# Reading a minibinder's interface with a Staphylococcus hydrolase-fold protein

The starting design is a 63-residue minibinder modelled against an alpha/beta hydrolase-fold protein from Staphylococcus, possibly a single domain of it. All structures and binding changes here are computed predictions, untested by experiment.

Target sequence: MGSRYNEGQADQYLAWLTQQLIPILRKQYRISLDNKDLGISGASFGALVSIYALYKMPYYFGNYILISPSLWYPEFLSFMKMHRTISHRVNVYWYVGLKEGIKHTMRVKDMVPNSIEGEKVLKDSLKNPMSKLEFETSKTGIHRQRYFKKYFKKGLKVVYW

Starting binder: MIENVDLDDLDFDGGVAIIYPVDDSDPDKLPVRDDGSDDEDSPLVVYVDADGRRRRRAVVRRR

Here is the predicted structure of the unmutated complex.
């Protein structure tokens, strides 16, 4: 699965999400219309898509909850380094478990080192002094739903309360 | 169609969650929560699968 193919799929997915689904929900439900309050989140590849949205459409979502983003994915860290400036105010919570990928022999073993480097790259990209980035690790955290759910709930508290 | 689920039943499987703070200012729109709770503002979470076909919503309790 090449990076350009996945990048095109992410663009199409985010366009549909922001141009069709979100507007429908805002018309129907009693939810905030202020984009600075609108959040996007995911785990693994969903978190990768969320970082992609942060760099490609930084004015659309104000809040990001990034759970174990798959930063081992080819060329994604290089993509972040090419897109270094995010001037709009955003709040970011980023979690990764320190035991993620450590038993793999391929690219997935780079999960934790690339996440640490990626957080530094993102921190440097956030040029607005009101932007916030909270980075959290877990000594026992592995790439599993129980950790995703736990730290998603914590991300909600950090970002929204 | 958006399926109602508990937050603890929401598996993260390659899609994204869209998170909306509640805003009760327009009574002509549907309420997010209708359980008689007196909790503070609780966001609506809408999880969208990677292909966009399955959509699940959960109301997050502050506690």
């Amino acid at each position: 699965m090449g990076s350009r193919y996945n990048e095109g799929q992410a663009d199409q997915y985010l366009a549909w999400l922001t141009q069709q689904l979100i507007p429908i929900l805002r018309k129907q439900y009693r939810i905030s219309l202020d984009n600075k309050d609108l959040g996007i989140s995911g785990a693994s590849f969903g978190a990768l898509v969320s970082i992609y949205a942060l760099y490609k459409m930084p004015y659309y979502f104000g809040n990001y909850i990034l759970i174990s983003p798959s930063l081992w994915y080819p060329e994604f860290l290089s993509f972040m380094k090419m897109h270094r400036t995010i001037s709009h105010r955003v709040n970011v919570y980023w979690y990764v478990g320190l035991k993620e990928g450590i038993k793999h022999t391929m690219r997935v073993k780079d999960m934790v080192p690339n996440s640490i480097e990626g957080e530094k790259v993102l921190k440097d990209s956030l040029k607005n002094p009101m932007s916030k980035l909270e980075f959290e690790t877990s000594k026992t955290g592995i790439h599993r739903q129980r950790y995703f759910k736990k730290y998603f709930k914590k991300g909600l508290k950090v970002v929204y309360w | 169609m958006i399926e109602n689920v508990d937050l603890d039943d929401l598996d993260f499987d390659g899609g994204v969650a869209i998170i909306y703070p509640v805003d009760d200012s327009d009574p002509d729109k549907l309420p997010v929560r209708d359980d008689g709770s007196d909790d503070e503002d609780s966001p609506l979470v809408v999880y969208v699968d990677a292909d966009g076909r399955r959509r699940r919503r959960a109301v997050v309790r502050r506690r």

The binder's first strand, including Val16 to Pro21, pairs with the target's backbone at Ser41, Gly39 and Ser32, and its side chains reach hydrophobic residues on nearby helices. Binder Leu7 and Phe12 lie against the helix carrying target Phe152, while a later loop follows target Arg26 to Ile31. The other strands reach target Trp16, Leu25 and Trp161.

Each mutant is compared with the parent sequence, meaning the best design so far.

## 1. p.Ile2Met

Binder Ile2, in the N-terminal loop, only grazes target Leu25. With methionine there, predicted affinity rises. Met2 rests against target Leu25 and Tyr29, probably because its longer, flexible chain reaches hydrophobic surface that isoleucine cannot. This mutant becomes the parent sequence.

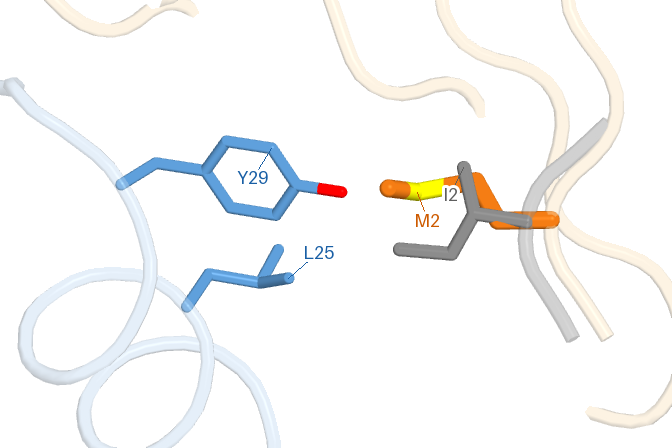
The p.Ile2Met substitution beside target Leu25 and Tyr29, with the old side chain gray, the new one orange and target residues blue. Here and below, any dashes link polar atoms that lie close in one sampled model; the description keeps to bonds found in a majority of the models.

## 2. p.Asp8Ser, p.Asp9Ile and p.Gly15Leu

All three are loop positions. Binder Asp8 forms a salt bridge with target Lys153 and a backbone hydrogen bond to Lys149. Binder Asp9 brushes target Lys149, and binder Gly15 sits lightly by target Tyr13, Ser41, Gly42 and Gly46.

Predicted affinity falls sharply, and the binder cannot be placed reliably. Lost charge pairing or crowding at position 15 could be responsible, but the effects cannot be separated. The parent sequence stays.

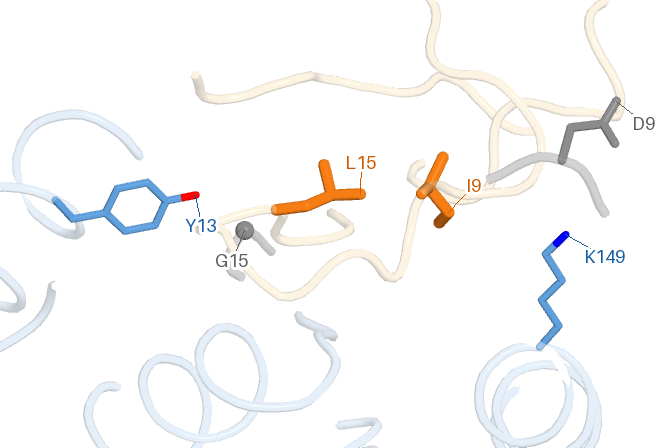
The p.Gly15Leu and p.Asp9Ile substitutions with target Tyr13 and Lys149.

## 3. p.Asp8Met

Here binder Asp8, the partner of target Lys153 and Lys149, changes alone. The result is a large fall in predicted affinity. Met8 keeps the backbone bond but cannot form the salt bridge, and binder Phe12 loses target Gly42. The negative charge probably helps anchor this loop. Asp8 is retained.

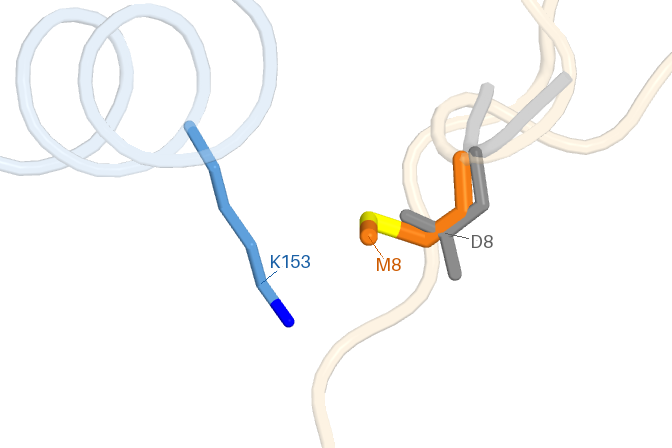
The p.Asp8Met substitution with target Lys153.

## 4. p.Asp13Pro

Binder Asp13 lies in a loop and has no consistent partner on the target. Predicted affinity falls steeply with proline, and no trustworthy binding position emerges. Contacts do not explain this; proline may restrict the backbone shape needed between Phe12 and the first strand. The substitution is dropped.

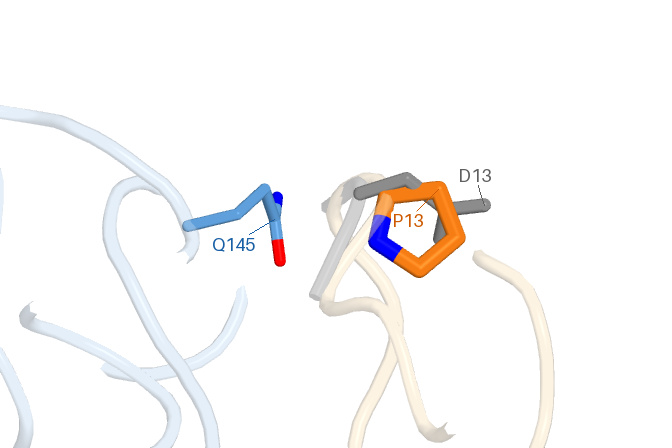
The p.Asp13Pro substitution with target Gln145.

## 5. p.Ile18Asn

From the first strand, binder Ile18 nestles among target Leu17, Ile22, Ile40 and Phe61. Asparagine brings a severe fall in predicted affinity and leaves the binder's placement uncertain. Burying an amide among nonpolar side chains probably strips it of water without supplying hydrogen-bond partners. Ile18 stays.

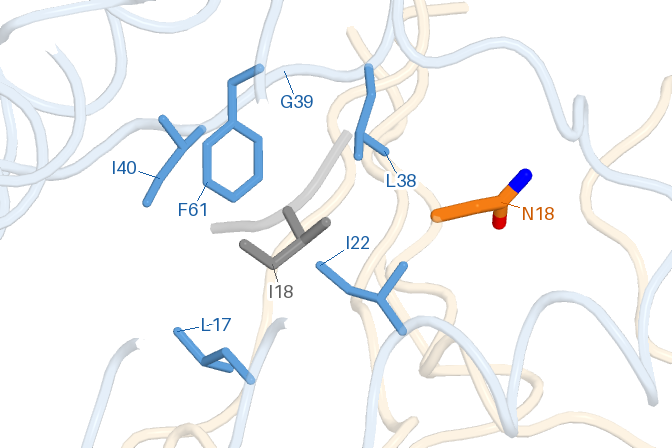
The p.Ile18Asn mutant laid onto the parent sequence's pose, with target Leu17, Ile22, Ile40 and Phe61.

## 6. p.Asp11Thr, p.Leu30His and p.Asp49Lys

Among these loop residues, binder Asp11 touches target Gln145 and pairs with Lys149. Binder Leu30 bonds to the backbone of target Gln28 and Arg30 and leans on Tyr29. Binder Asp49 has a backbone hydrogen bond to target Tyr13.

Predicted affinity falls. Thr11 keeps only target Gln145, His30 disengages, and Lys49 just skims target Tyr13. Binder Pro21 also loses its bond to target Ser32. Weakened backbone pairing is a plausible cause, though no single substitution can be blamed. None is kept.

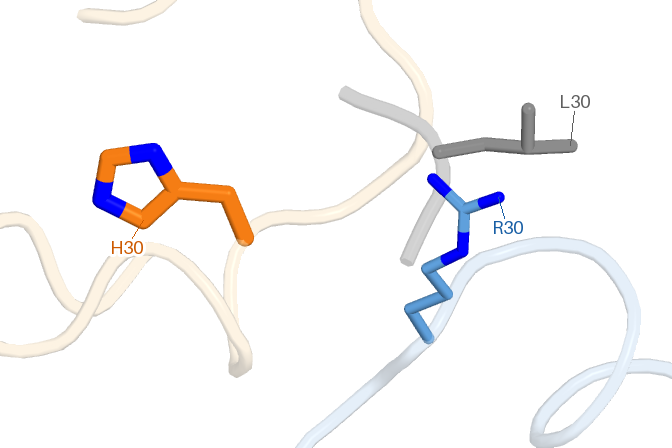
The p.Leu30His substitution with target Arg30, the old binder laid onto the new pose.

## 7. p.Pro21Arg

Binder Pro21, on the first strand, bonds to the backbone of target Ser32 and touches Ser32 and Asp37. Arginine makes predicted affinity rise. It keeps the backbone bond, forms a salt bridge with target Asp37 and hydrogen-bonds to the backbone of Tyr160. Binder Ile19 also gains a backbone bond to target Tyr160.

The gain could reflect the new side chain or simply the removal of proline, whose ring suits strands poorly. Arg21 joins the parent sequence.

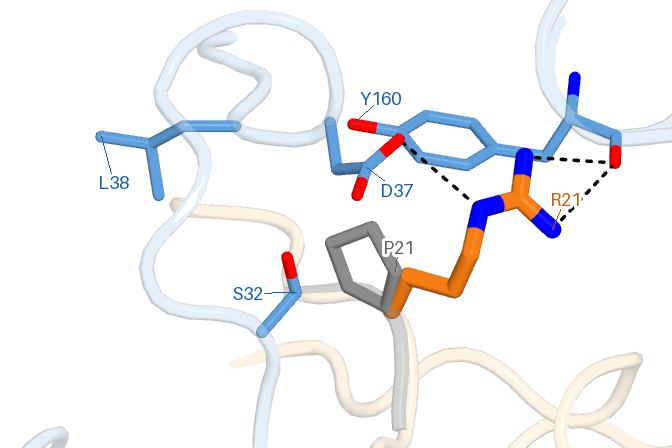
The p.Pro21Arg substitution with target Ser32, Asp37 and Tyr160.

## 8. p.Asp11Glu, p.Gly14Asp and p.Pro43Leu

Binder Asp11 contacts target Gln145 and Lys149, and binder Gly14 has a backbone bond to target Tyr5. On the second strand, binder Pro43 touches target Trp161.

Together, the substitutions give a rise in predicted affinity. Glu11 retains target Gln145 but loses the salt bridge, Asp14 meets target Phe45 instead of Tyr5, and Leu43 spans target Leu156, Tyr160 and Trp161. Broader hydrophobic coverage may help, although credit belongs to the set. All three carry forward.

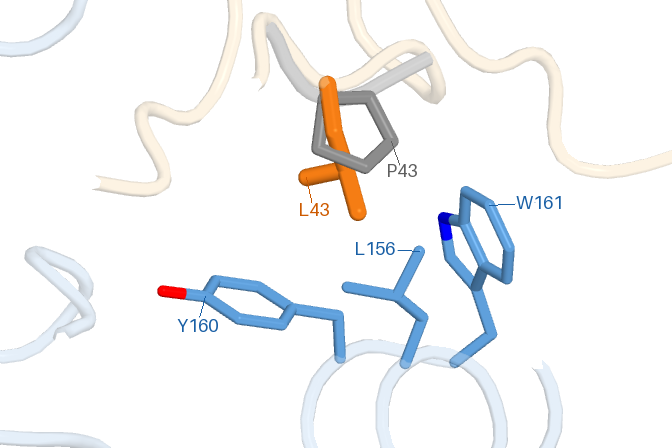
The p.Pro43Leu substitution with target Leu156, Tyr160 and Trp161.

## 9. p.Asp14Tyr, p.Leu43Asn and p.Leu44Phe

Binder Asp14 adjoins target Phe45. Binder Leu43 covers target Leu156, Tyr160 and Trp161, and its strand neighbor Leu44 touches target Ile31. This mutant's predicted affinity falls far below that of the parent sequence, which stays.

Tyr14 still meets target Phe45, but Asn43 and Phe44 have no lasting target contacts. Losing the second strand's hydrophobic grip is a likely, though unisolated, cause.

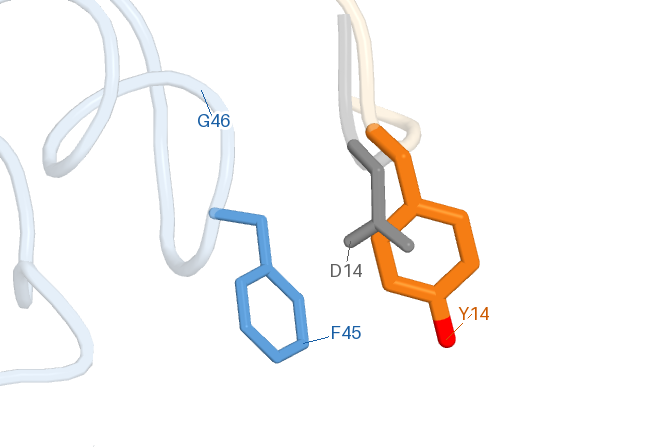
The p.Asp14Tyr substitution with target Phe45 and Gly46.

## 10. p.Leu30Ile, p.Ala50Met and p.Gly52Asn

Binder Leu30 lies along target Gln28 to Arg30. In another loop, binder Ala50 grazes target Tyr13, and binder Gly52 grazes target Tyr13 and Trp16. Predicted affinity is essentially unchanged.

Ile30 preserves the backbone bonds, Met50 reaches target Tyr5, Tyr13 and Phe45, and Asn52 makes no consistent contact. Binder Asp49 loses target Tyr13 and binder Arg55 loses target Trp16, so gains and losses may cancel. The parent sequence stands.

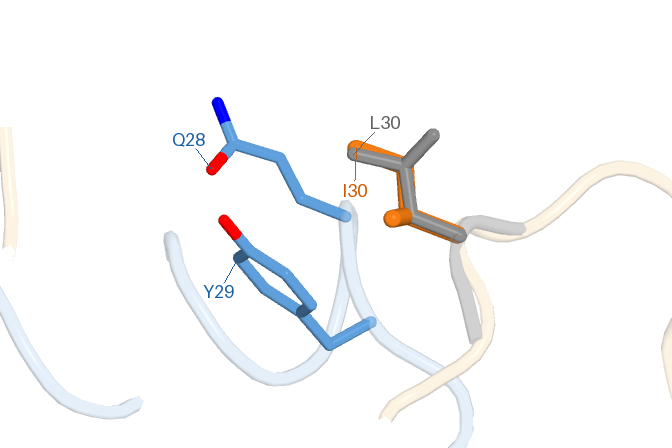
The p.Leu30Ile substitution with target Gln28 and Tyr29.

## 11. p.Lys29Asp

Binder Lys29, a loop residue, hydrogen-bonds to the backbone of target Arg26, runs along Lys27 to Arg30 and makes a backbone bond to Arg30. With aspartate, predicted affinity falls. Asp29 drifts free of the target, and binder Met2 loses target Leu25. A short acid probably cannot replace lysine's reach or donate its hydrogen bond. Lys29 remains.

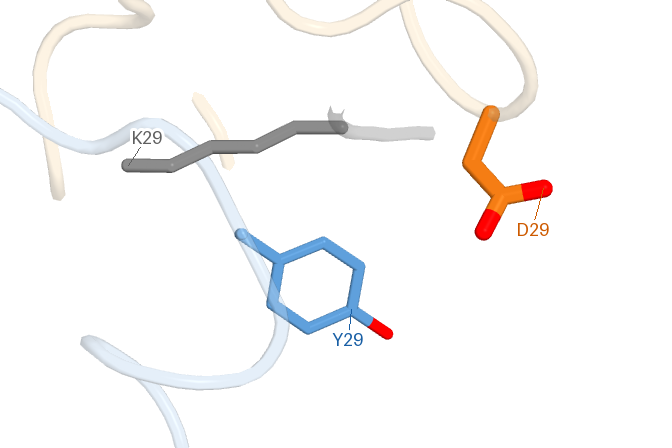
The p.Lys29Asp substitution with target Tyr29, the old binder laid onto the new pose.

## 12. p.Asp8Glu, p.Phe12Lys and p.Leu44Val

Binder Asp8 engages target Lys149 and Lys153, and binder Leu44 touches target Ile31. Binder Phe12 sits among target Gly42, Ala43, Phe148 and Phe152, with a backbone bond to Gln145. A large fall in predicted affinity follows.

Glu8 keeps the salt bridge but not the backbone bond, and Val44 still touches target Ile31. Lys12 contacts target Gln145 and Phe148 but loses Gly42, Ala43 and Phe152. Swapping an aromatic ring for a charge in this nonpolar site is the leading suspect, though it is not tested alone. All three are discarded.

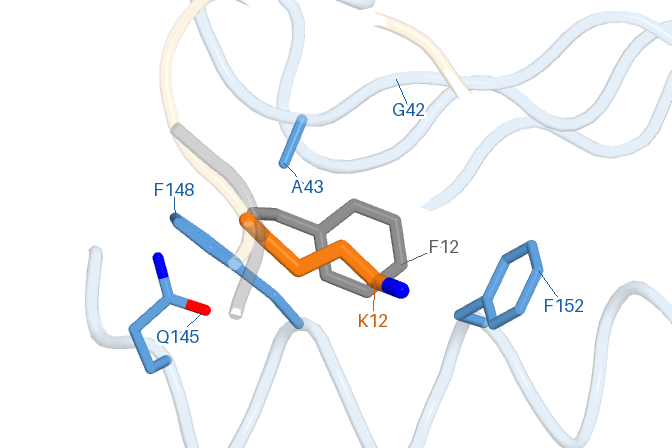
The p.Phe12Lys substitution with target Gly42, Ala43, Gln145, Phe148 and Phe152.

## 13. p.Arg62Phe

Near the binder's C-terminus, Arg62 lies against target Trp161 and hydrogen-bonds to its backbone. Phenylalanine leaves predicted affinity about level. It touches target Leu156, Lys157 and Trp161, but the hydrogen bond disappears and binder Asp41, Leu43 and Val60 lose contacts there. This looks like an even trade, and Arg62 stays.

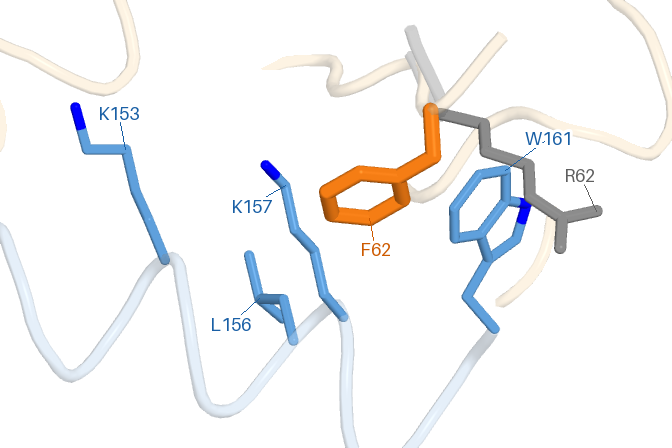
The p.Arg62Phe substitution with target Lys153, Leu156, Lys157 and Trp161.

## 14. p.Val16Ile, p.Tyr20Phe and p.Lys29Glu

Binder Val16 meets target Tyr13, Ile40, Gly46 and Val49. Binder Tyr20 meets target Ile22, Leu25, Ile31 and Leu38, and binder Lys29 follows target Arg26 to Arg30. Predicted affinity falls for the combination, which is set aside.

Ile16 and Phe20 keep their neighbors, although position 16 loses a backbone bond to target Tyr13. Glu29 retains only target Arg30. The resemblance to p.Lys29Asp suggests that the acid contributes to the loss.

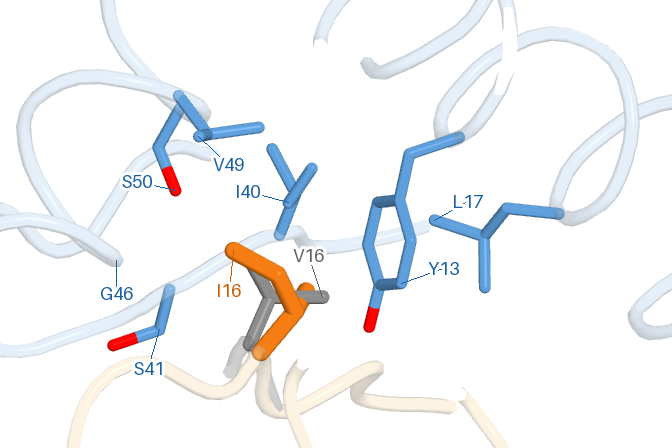
The p.Val16Ile substitution with target Tyr13, Ile40, Gly46 and Val49.

## 15. p.Arg21Ala

Binder Arg21 pairs with target Asp37 and bonds to the backbone of Ser32 and Tyr160. Predicted affinity hardly moves with alanine. Ala21 keeps the bond to target Ser32 and touches Asp37, but lacks arginine's polar side-chain interactions. The earlier gain therefore probably came from removing proline. The parent sequence keeps Arg21.

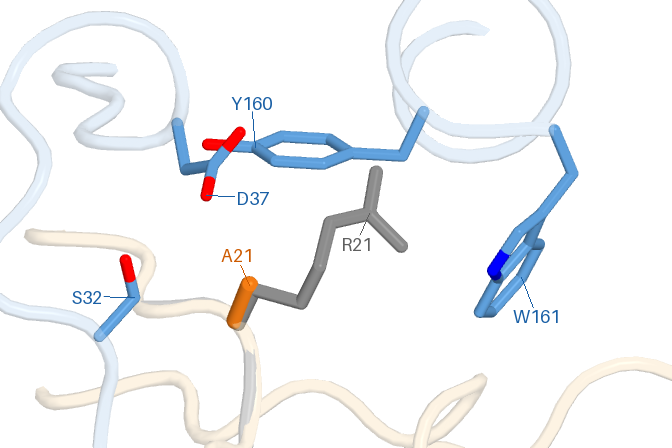
The p.Arg21Ala substitution with target Ser32, Asp37 and Tyr160.

## 16. p.Leu44Lys

Binder Leu44 rests on target Ile31. On replacing it with lysine, predicted affinity falls heavily. Lys44 still touches that residue, so the contacts offer no explanation. A charge may be costly beside this nonpolar surface, or may disturb the binder's fold. Leu44 is retained.

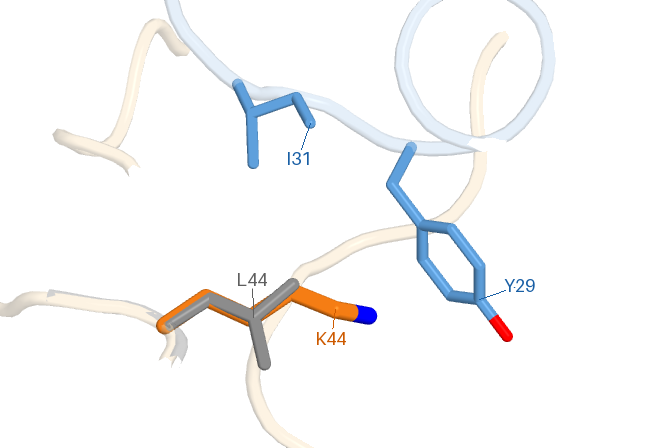
The p.Leu44Lys substitution with target Tyr29 and Ile31.

## What this target wants from a binder

The best design is mutant 8, carrying p.Ile2Met, p.Asp11Glu, p.Gly14Asp, p.Pro21Arg and p.Pro43Leu. Its interface is modelled with confidence, and its predicted affinity is far above the starting design's.

Final binder: MMENVDLDDLEFDDGVAIIYRVDDSDPDKLPVRDDGSDDEDSLLVVYVDADGRRRRRAVVRRR

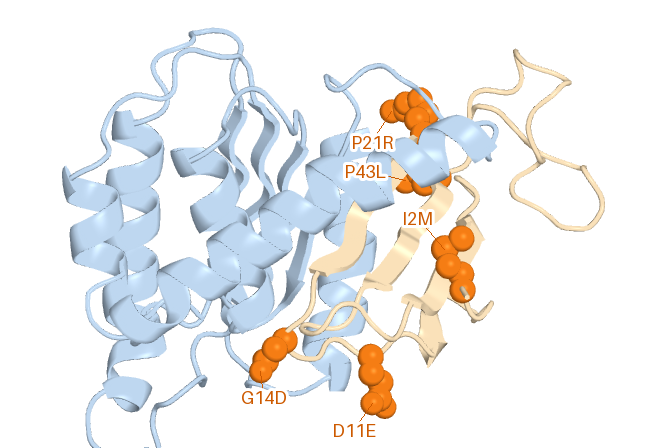
The final complex, with the target pale blue, the binder pale orange and side chains that differ from the start as orange spheres.

The predictions favor a binder strand paired with target Ser41, Gly39 and Ser32, with hydrophobic Ile18 facing target Ile22, Ile40 and Phe61. At binder position 21, arginine and alanine serve about equally, and arginine beats proline. Around that strand, they favor binder Met2 against target Leu25 and Tyr29, and binder Leu44 against target Ile31. Binder Phe12 by target Phe148 and Phe152, and binder Leu43 by target Leu156, Tyr160 and Trp161, also appear useful, on evidence from combined substitutions.

Among charged residues, the predictions favor binder Asp8 opposite target Lys153 and binder Lys29 reaching the backbone of target Arg26. They disfavor removing the acid at binder position 8, or introducing proline at 13, asparagine at 18, an acid at 29 or lysine at 44.